Fitting a helical minibinder to a RelE/StbE family toxin

This site asks a binder to cover a patch of hydrophobic side chains while also accommodating the polar edge of a strand and a helix rich in lysines. The target is a bacterial mRNA interferase toxin of the RelE/StbE family, from a type II toxin-antitoxin system. Nothing here has been tested at the bench: the structures and all effects on binding are computed predictions.

The target sequence is: MYKVVTSSRFKKDYKLCQKRRLPIEQLDQVIVRLARGENLEEKFKNHTLTGKYKGYEECHIQPDCLFVYEYRKDELFLYRTGTHSDLFN

The starting minibinder, 64 residues long, is: NQEDRELIAQLEVAISIAEQAIKSDRKEIAAAKPGSEEWEELEAIKQEFINYLKDLKKRLKAVQ

A model of the two together, with the target as the first chain:
């Protein structure tokens, strides 16, 4: 099981998700699945990012609720979460 | 049961995130200029995670 580690940006993103009533419980469920090394269902549209986020993976908790993460040696690194506008604008 | 085990795992992940956030907030607060806008924002964020953490631990106890 991977150790869950957060970026400093992720803690602020997570807080903002709570305030906006974005699906924090669904996000937590996905994090549990990934920490176990499980594959995500197709509905999460998991894919590898390019450009400035090269090397990170992205999944869709909901259509406009994105989660950006990376597997490291023994860690699941939580980088960002939020809307497309938050993360890419 | 399995449903309870999954909820416990979710709560433990959320608790870990909240604890890491609080620890990070304390470090940033210690490095920020007291009374600055940055300092006040960090204190507010930290307090919100403290409140969230209390709720998470209450929920975890209720499931166990």
């Amino acid at each position: 099981m991977y150790k869950v580690v957060t970026s400093s940006r992720f803690k602020k993103d997570y807080k903002l998700c709570q305030k906006r009533r974005l699906p924090i419980e669904q996000l937590d469920q996905v994090i549990v699945r990934l920490a176990r090394g499980e594959n995500l269902e197709e509905k999460f549209k998991n894919h590898t990012l390019t450009g400035k986020y090269k090397g990170y993976e992205e999944c869709h908790i909901q259509p406009d609720c994105l989660f950006v993460y990376e597997y490291r040696k023994d860690e699941l690194f939580l980088y960002r979460t939020g809307t497309h506008s938050d993360l890419f604008n | 049961n399995q449903e309870d085990r999954e909820l416990i795992a979710q709560l433990e992940v959320a608790i870990s995130i909240a604890e890491q956030a609080i620890k990070s907030d304390r470090k940033e607060i210690a490095a920020a200029k007291p009374g600055s806008e940055e300092w006040e924002e960090l204190e507010a964020i930290k307090q919100e995670f403290i409140n969230y953490l209390k709720d998470l631990k209450k929920r975890l106890k209720a499931v166990q």

The binder's first helix lays Ala9, Val13 and Ile17 on the hydrophobic patch, meets the strand with Gln20, and surrounds target Lys11 with Ser24, Asp25 and Glu28. Its second helix brings Glu48, Phe49 and Tyr52 against the target helix carrying Tyr14 and Lys15. Each mutant is made from, and compared with, the best design so far, which I call the incumbent. Edited residues always belong to the binder.

The first mutant changes Glu48 to Tyr in the second helix, where the glutamate lies against target Lys15 and forms a salt bridge with it. Predicted affinity rises sharply, and this becomes the incumbent. Tyr48 touches target Lys15, Gln18 and Lys19 and hydrogen bonds to Gln18. Binder Tyr52 also gains a hydrogen bond to that glutamine, and binder Asp25 settles against target Lys11. In this setting, broader packing and new hydrogen bonds probably outweigh an exposed charge pair.

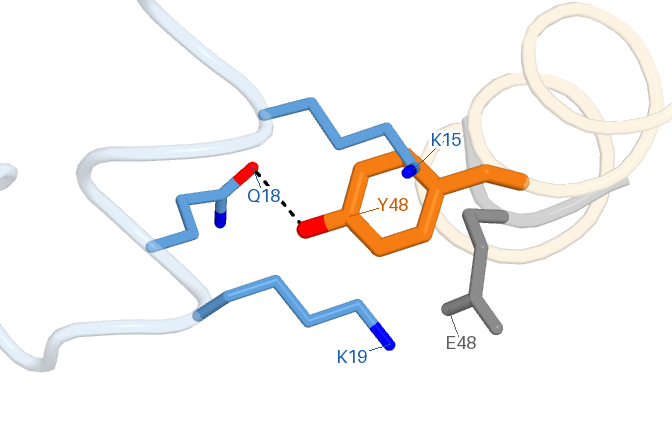
Glu48 to Tyr, with the old side chain in gray, the new one in orange, and target Lys15, Gln18 and Lys19 in blue. Throughout, dashed lines are the polar contacts of just the one model drawn; the description keeps to bonds found in a majority of the models.

Next comes Val13 to Leu, at a first-helix position resting on target Ile31 and Val32. The modelled interaction gets much weaker. Leucine keeps those partners and reaches target Val4 and Asp28, but binder Ala9 loses target Val32, and binder Ile17 loses target Phe10 and Tyr14. The longer side chain seems to prop its neighbours off the surface.

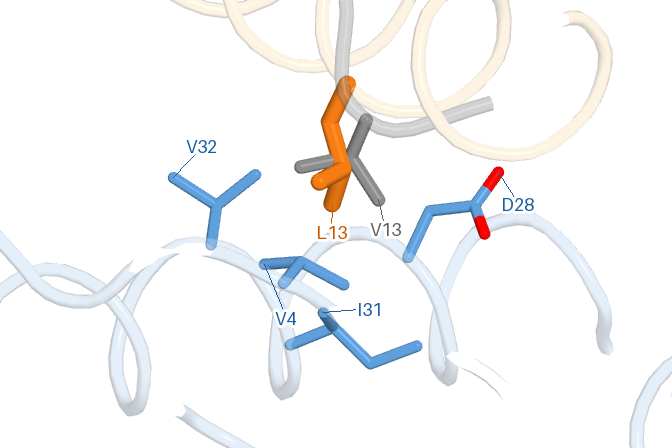
Val13 to Leu beside target Val4, Asp28, Ile31 and Val32.

The third mutant combines Gln20 to Phe, Ser24 to Gln and Glu28 to Tyr. Gln20 hydrogen bonds to the backbone of target Val4 and Thr6 and to the Thr6 side chain, while Ser24 and Glu28 hold target Lys11 by a hydrogen bond and a salt bridge. This is a far poorer predicted binder, and it cannot be placed reliably on the target. Losing so much polar pairing is a plausible cause, though no single edit can be blamed.

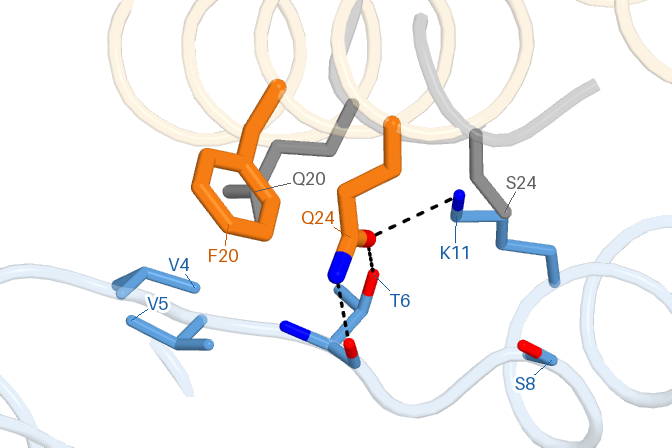
Gln20 to Phe and Ser24 to Gln, with target Val4, Val5, Thr6, Ser8 and Lys11.

Another combination changes Gln20 to Met, Ser24 to Glu and Tyr52 to Ile. The first two positions again face the target's strand and Lys11, and Tyr52 both packs against and hydrogen bonds to target Tyr14 and Gln18. Predicted affinity falls steeply, with no trustworthy bound arrangement. Methionine and isoleucine cannot reproduce the old hydrogen bonds, which may matter, but the edits are not separated.

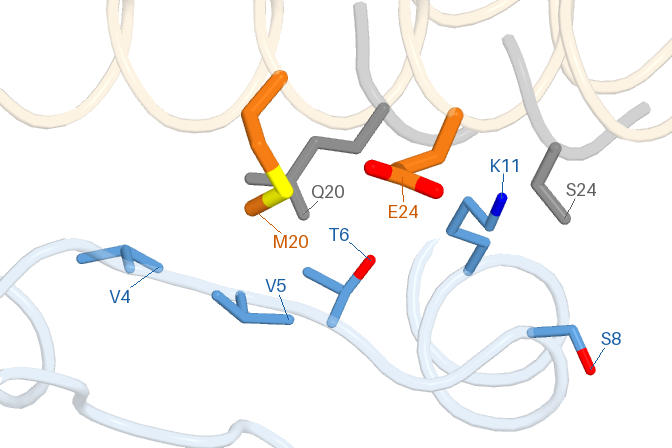
Gln20 to Met and Ser24 to Glu near target Val4, Val5, Thr6 and Lys11.

Gln10 to His, Glu28 to Tyr and Phe49 to Gln arrive together. Gln10 lies on target Asp28 and Gln29, Glu28 pairs with target Lys11, and Phe49 covers target Lys11, Tyr14 and Lys15. The mutant is far inferior by the score. Its placement is too uncertain to read contacts from, so I can only suspect the combined loss of a charge and an aromatic ring.

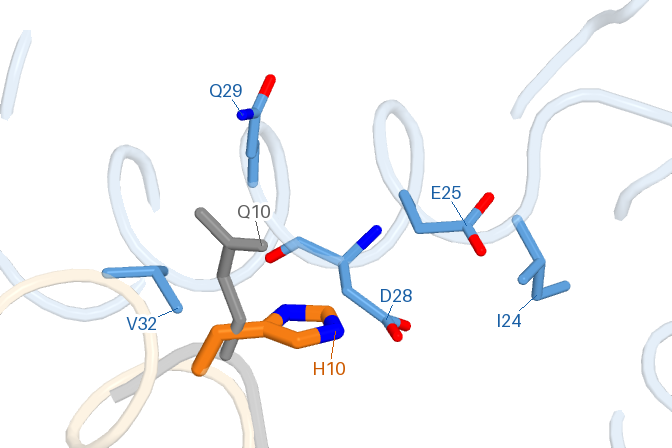
Gln10 to His, with the mutant laid onto the earlier design's pose, near target Glu25, Asp28, Gln29 and Val32.

Ile17 to Ser alters the middle of the first helix, where isoleucine nestles among target Thr6, Phe10, Tyr14 and Leu78. The edit is predicted to impair binding severely, and no dependable pose emerges. A small hydroxyl side chain presumably leaves this largely hydrophobic hollow unfilled.

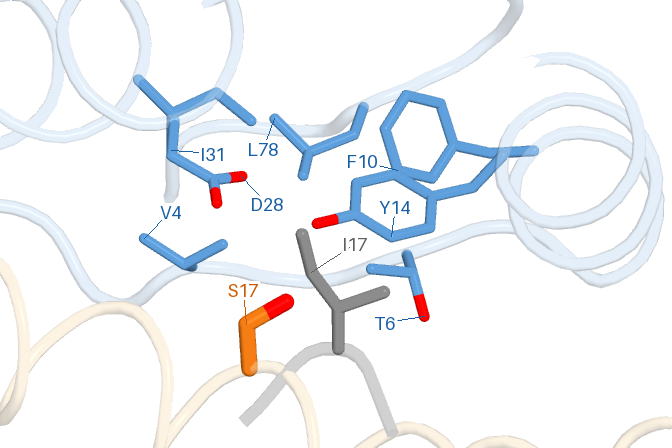
Ile17 to Ser among target residues including Thr6, Phe10, Tyr14 and Leu78.

The following mutant changes Ser24 to Ala, where the serine hydrogen bonds to target Lys11. The modelled interaction becomes much weaker. Alanine still touches the lysine but has no side-chain oxygen to accept a hydrogen bond, which suggests that the hydroxyl is what makes serine useful here.

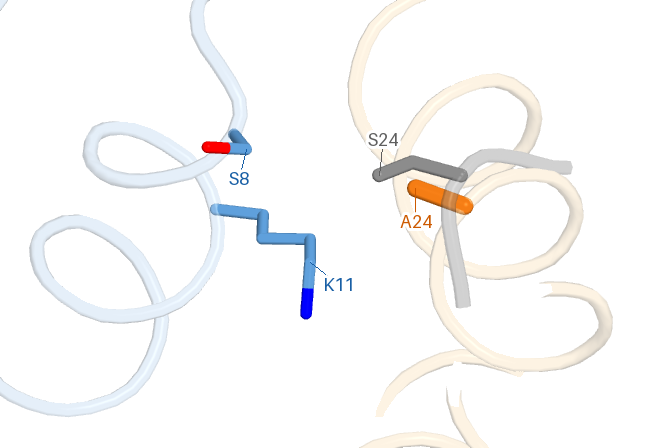
Ser24 to Ala next to target Ser8 and Lys11.

Now take Asp25 to Pro, Glu41 to Ala and Ile45 to Met. Asp25 forms a salt bridge with target Lys11, Glu41 only grazes target Lys12, and Ile45 leans on target Lys12 and Lys15. The result is a poorer predicted binder. Met45 keeps the same partners, while Pro25 and Ala41 make no lasting contact. The lost salt bridge and proline's tendency to disrupt helices are both candidates, and this mutant isolates neither.

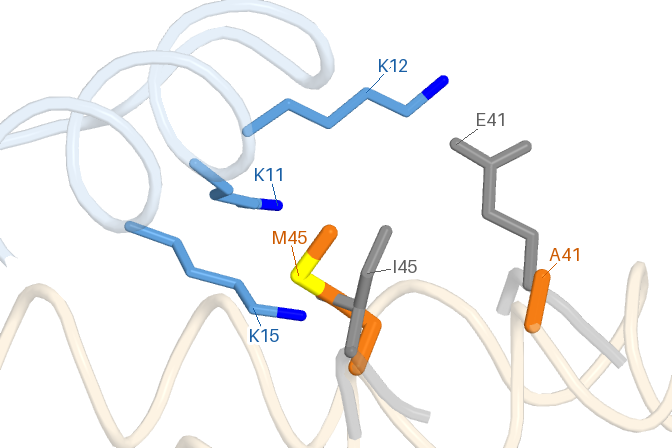
Ile45 to Met and Glu41 to Ala, with target Lys11, Lys12 and Lys15.

Glu28 to Asn replaces another salt-bridge partner of target Lys11. Predicted affinity drops a long way. The shorter, neutral asparagine finds no stable contact, binder Asp25 also loses its hold on the lysine, and binder Gln20 slips off target Val5. Glu28 appears to help organise the contacts around it.

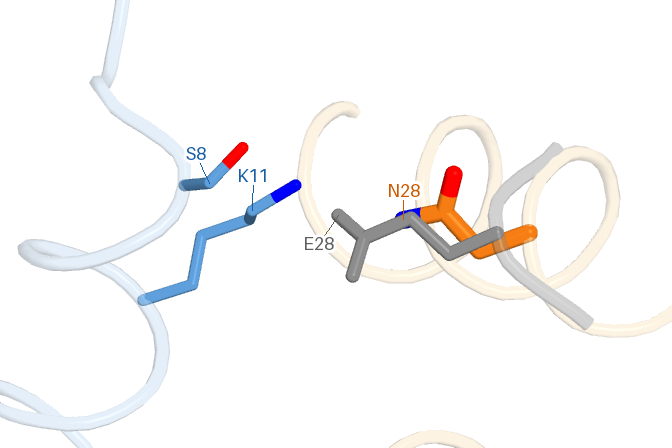
Glu28 to Asn, shown with target Ser8 and Lys11.

With Asp25 to Trp, the residue replaced both lies against target Lys11 and pairs with its charge. By the score, this mutant is greatly inferior. Tryptophan rests on target Lys12 instead. Binder Ser24 and Glu28 lose their polar bonds to target Lys11, and binder Gln20 loses target Val5. The likely lesson is that the residues around this lysine depend on one another.

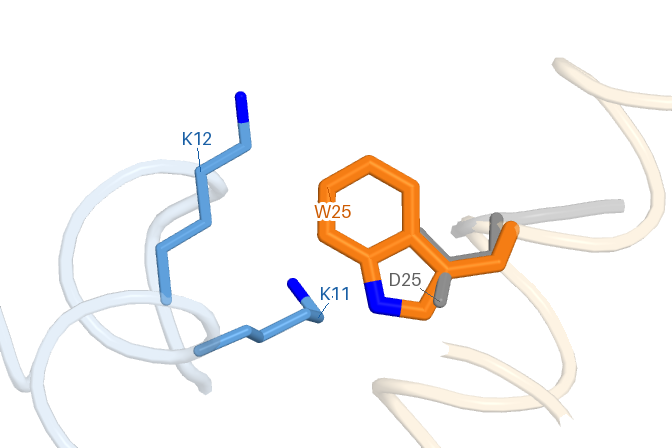
Asp25 to Trp alongside target Lys11 and Lys12.

The next mutant carries Gln10 to Arg, Phe49 to Trp and Lys54 to Ala. Gln10 touches target Asp28 and Gln29, Phe49 sits on target Lys11, Tyr14 and Lys15, and Lys54 has no regular target partner. The modelled interaction gets stronger, so all three edits join Tyr48 in the incumbent. Arg10 and Trp49 keep their predecessors' partners, while packing is lost between binder Asp25 and target Lys11 and between binder Ile45 and target Lys12. The contacts do not explain the gain. A larger ring, a positive charge near target Asp28 or alanine's helix preference could each contribute.

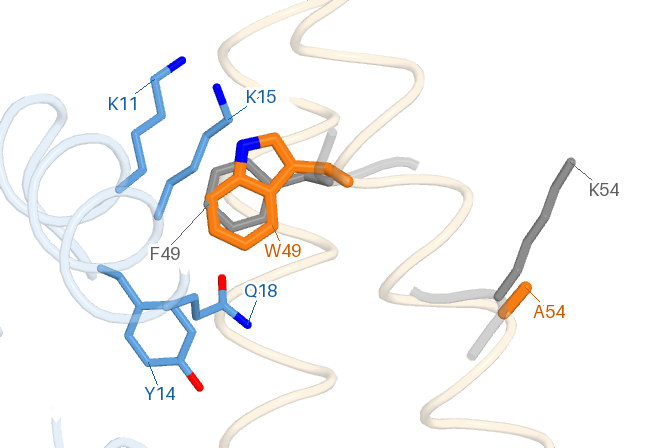
Phe49 to Trp and Lys54 to Ala, with target Lys11, Tyr14, Lys15 and Gln18.

Tyr48 to Glu restores the starting residue, replacing a ring that now touches target Lys15 and hydrogen bonds to target Gln18. Predicted affinity is essentially unchanged, and the incumbent keeps its tyrosine. Glutamate recovers the salt bridge to target Lys15, apparently a fair trade here. The earlier advantage of tyrosine thus seems to depend on the rest of the binder.

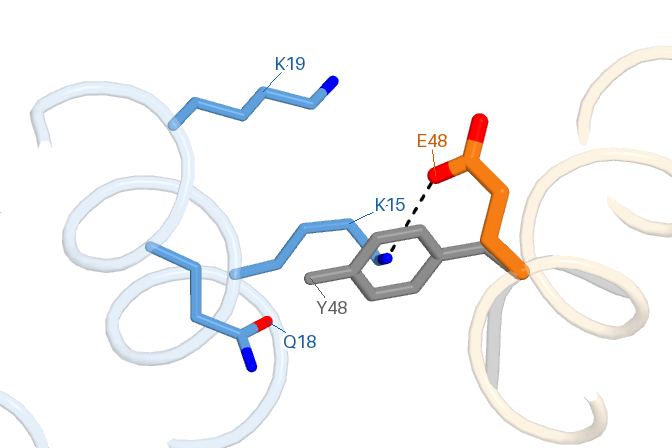
Tyr48 to Glu facing target Lys15, Gln18 and Lys19.

Then come Glu40 to Asn, Tyr48 to Glu and Trp49 to Phe together. Glu40 has no consistent target contact, Tyr48 meets target Lys15 and Gln18, and Trp49 spans target Lys11, Tyr14 and Lys15. The set is predicted to impair binding greatly. Glu48 pairs with target Lys15, Phe49 touches only that lysine, and binder Ser24 and Tyr52 lose their hydrogen bonds to target Lys11 and Gln18, respectively. Perhaps glutamate at 48 is tolerated only with tryptophan beside it, although an effect of Asn40 cannot be excluded.

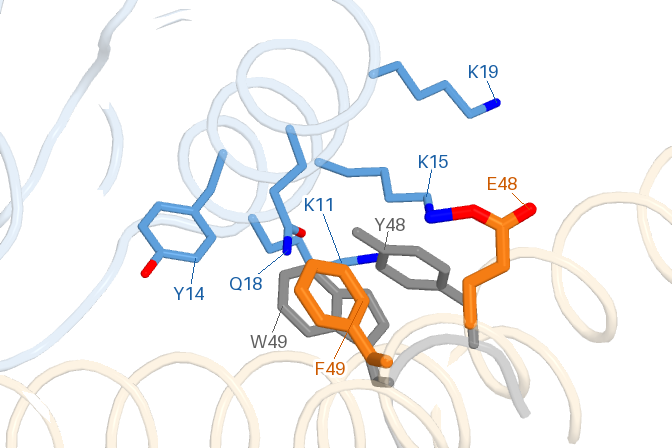
Trp49 to Phe and Tyr48 to Glu, with target Lys11, Tyr14, Lys15, Gln18 and Lys19.

Ile17 to Met returns to the position enclosed by target Thr6, Phe10, Tyr14 and Leu78. It gives a much poorer predicted binder. Methionine keeps those partners and adds target Val4, and binder Arg10, Asp25 and Glu28 gain contacts with target Glu25, Lys11 and Ser8, respectively. Meanwhile binder Ser24 stops packing against target Lys11, and binder Trp49 leaves target Lys15. These shifts offer no clear explanation, but a flexible chain may fit the hollow less well than compact, branched isoleucine.

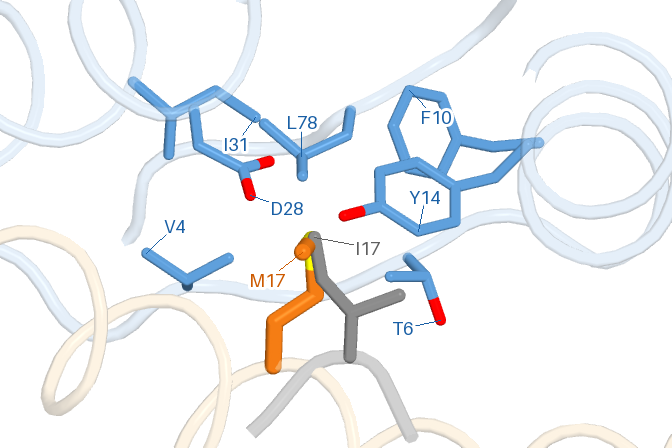
Ile17 to Met amid target Val4, Thr6, Phe10, Tyr14 and Leu78.

Asn1 to Ser changes the loop residue at the binder's N terminus, which makes no sustained contact with the target. The two designs are about level by the score, and Asn1 stays. Serine does not engage the target either, which probably accounts for the indifference.

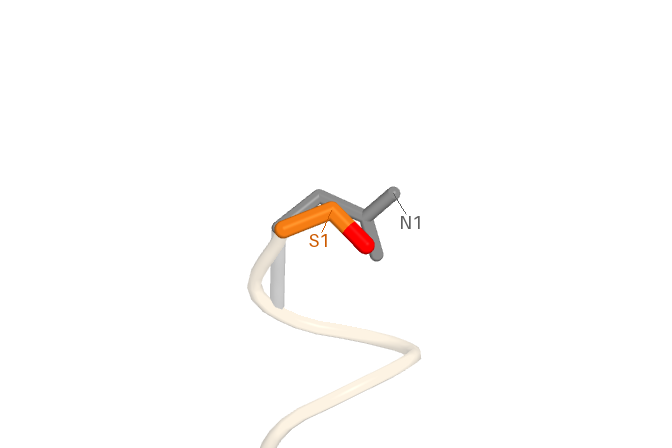
Asn1 to Ser, with no target residue near enough to draw.

Ala9 to Ile edits a first-helix residue that sits against target Val32. The modelled interaction gets far weaker. Isoleucine touches the same valine, so the contacts leave the cause open. There may be too little room for a branched side chain, or the helix may be more stable with alanine.

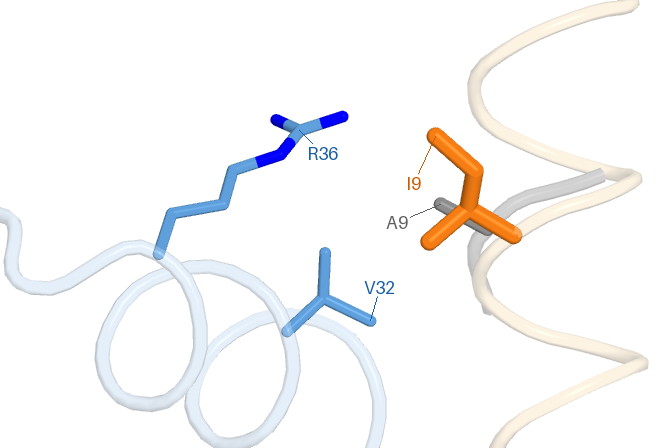
Ala9 to Ile opposite target Val32 and Arg36.

The best design overall carries Glu48 to Tyr, Gln10 to Arg, Phe49 to Trp and Lys54 to Ala. It is a far better predicted binder than the start, and its interface is modelled with confidence.

Its sequence is: NQEDRELIARLEVAISIAEQAIKSDRKEIAAAKPGSEEWEELEAIKQYWINYLADLKKRLKAVQ

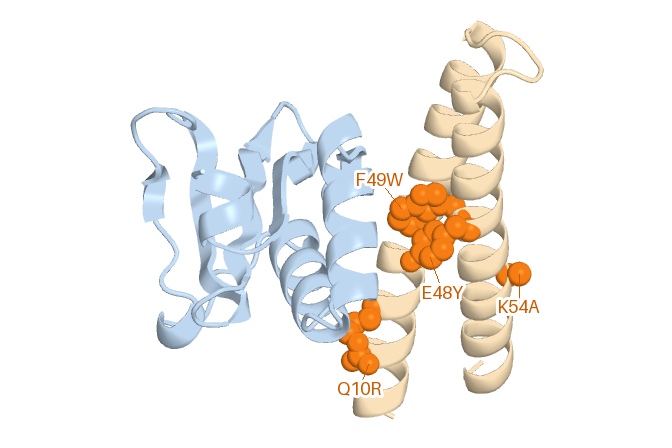
The whole final complex, with the target in pale blue, the binder in pale orange, and side chains that differ from the start as orange spheres.

On this target's hydrophobic patch, the predictions favor closely sized side chains: binder Ala9 against target Val32, binder Val13 against target Ile31 and Val32, and binder Ile17 among target Thr6, Phe10, Tyr14 and Leu78. Around target Lys11 they favor a small hydroxyl at binder position 24 and carboxylates at 25 and 28. The best design also keeps binder Gln20 bonded to the strand edge and binder Glu6 paired with target Arg36, and places binder Arg10 over target Asp28 and Gln29, though none of these is tested alone.

On the second helix, the predictions favor aromatic cover for target Tyr14, Lys15 and Gln18, supplied by binder Tyr48, Trp49 and Tyr52. Glutamate serves about equally at 48 once the other final edits are present. The things to avoid are extra bulk at binder positions 9 and 13, a small polar or long flexible residue at 17, and hydrophobic or neutral replacements that strip target Lys11 of its hydrogen bond or salt bridges.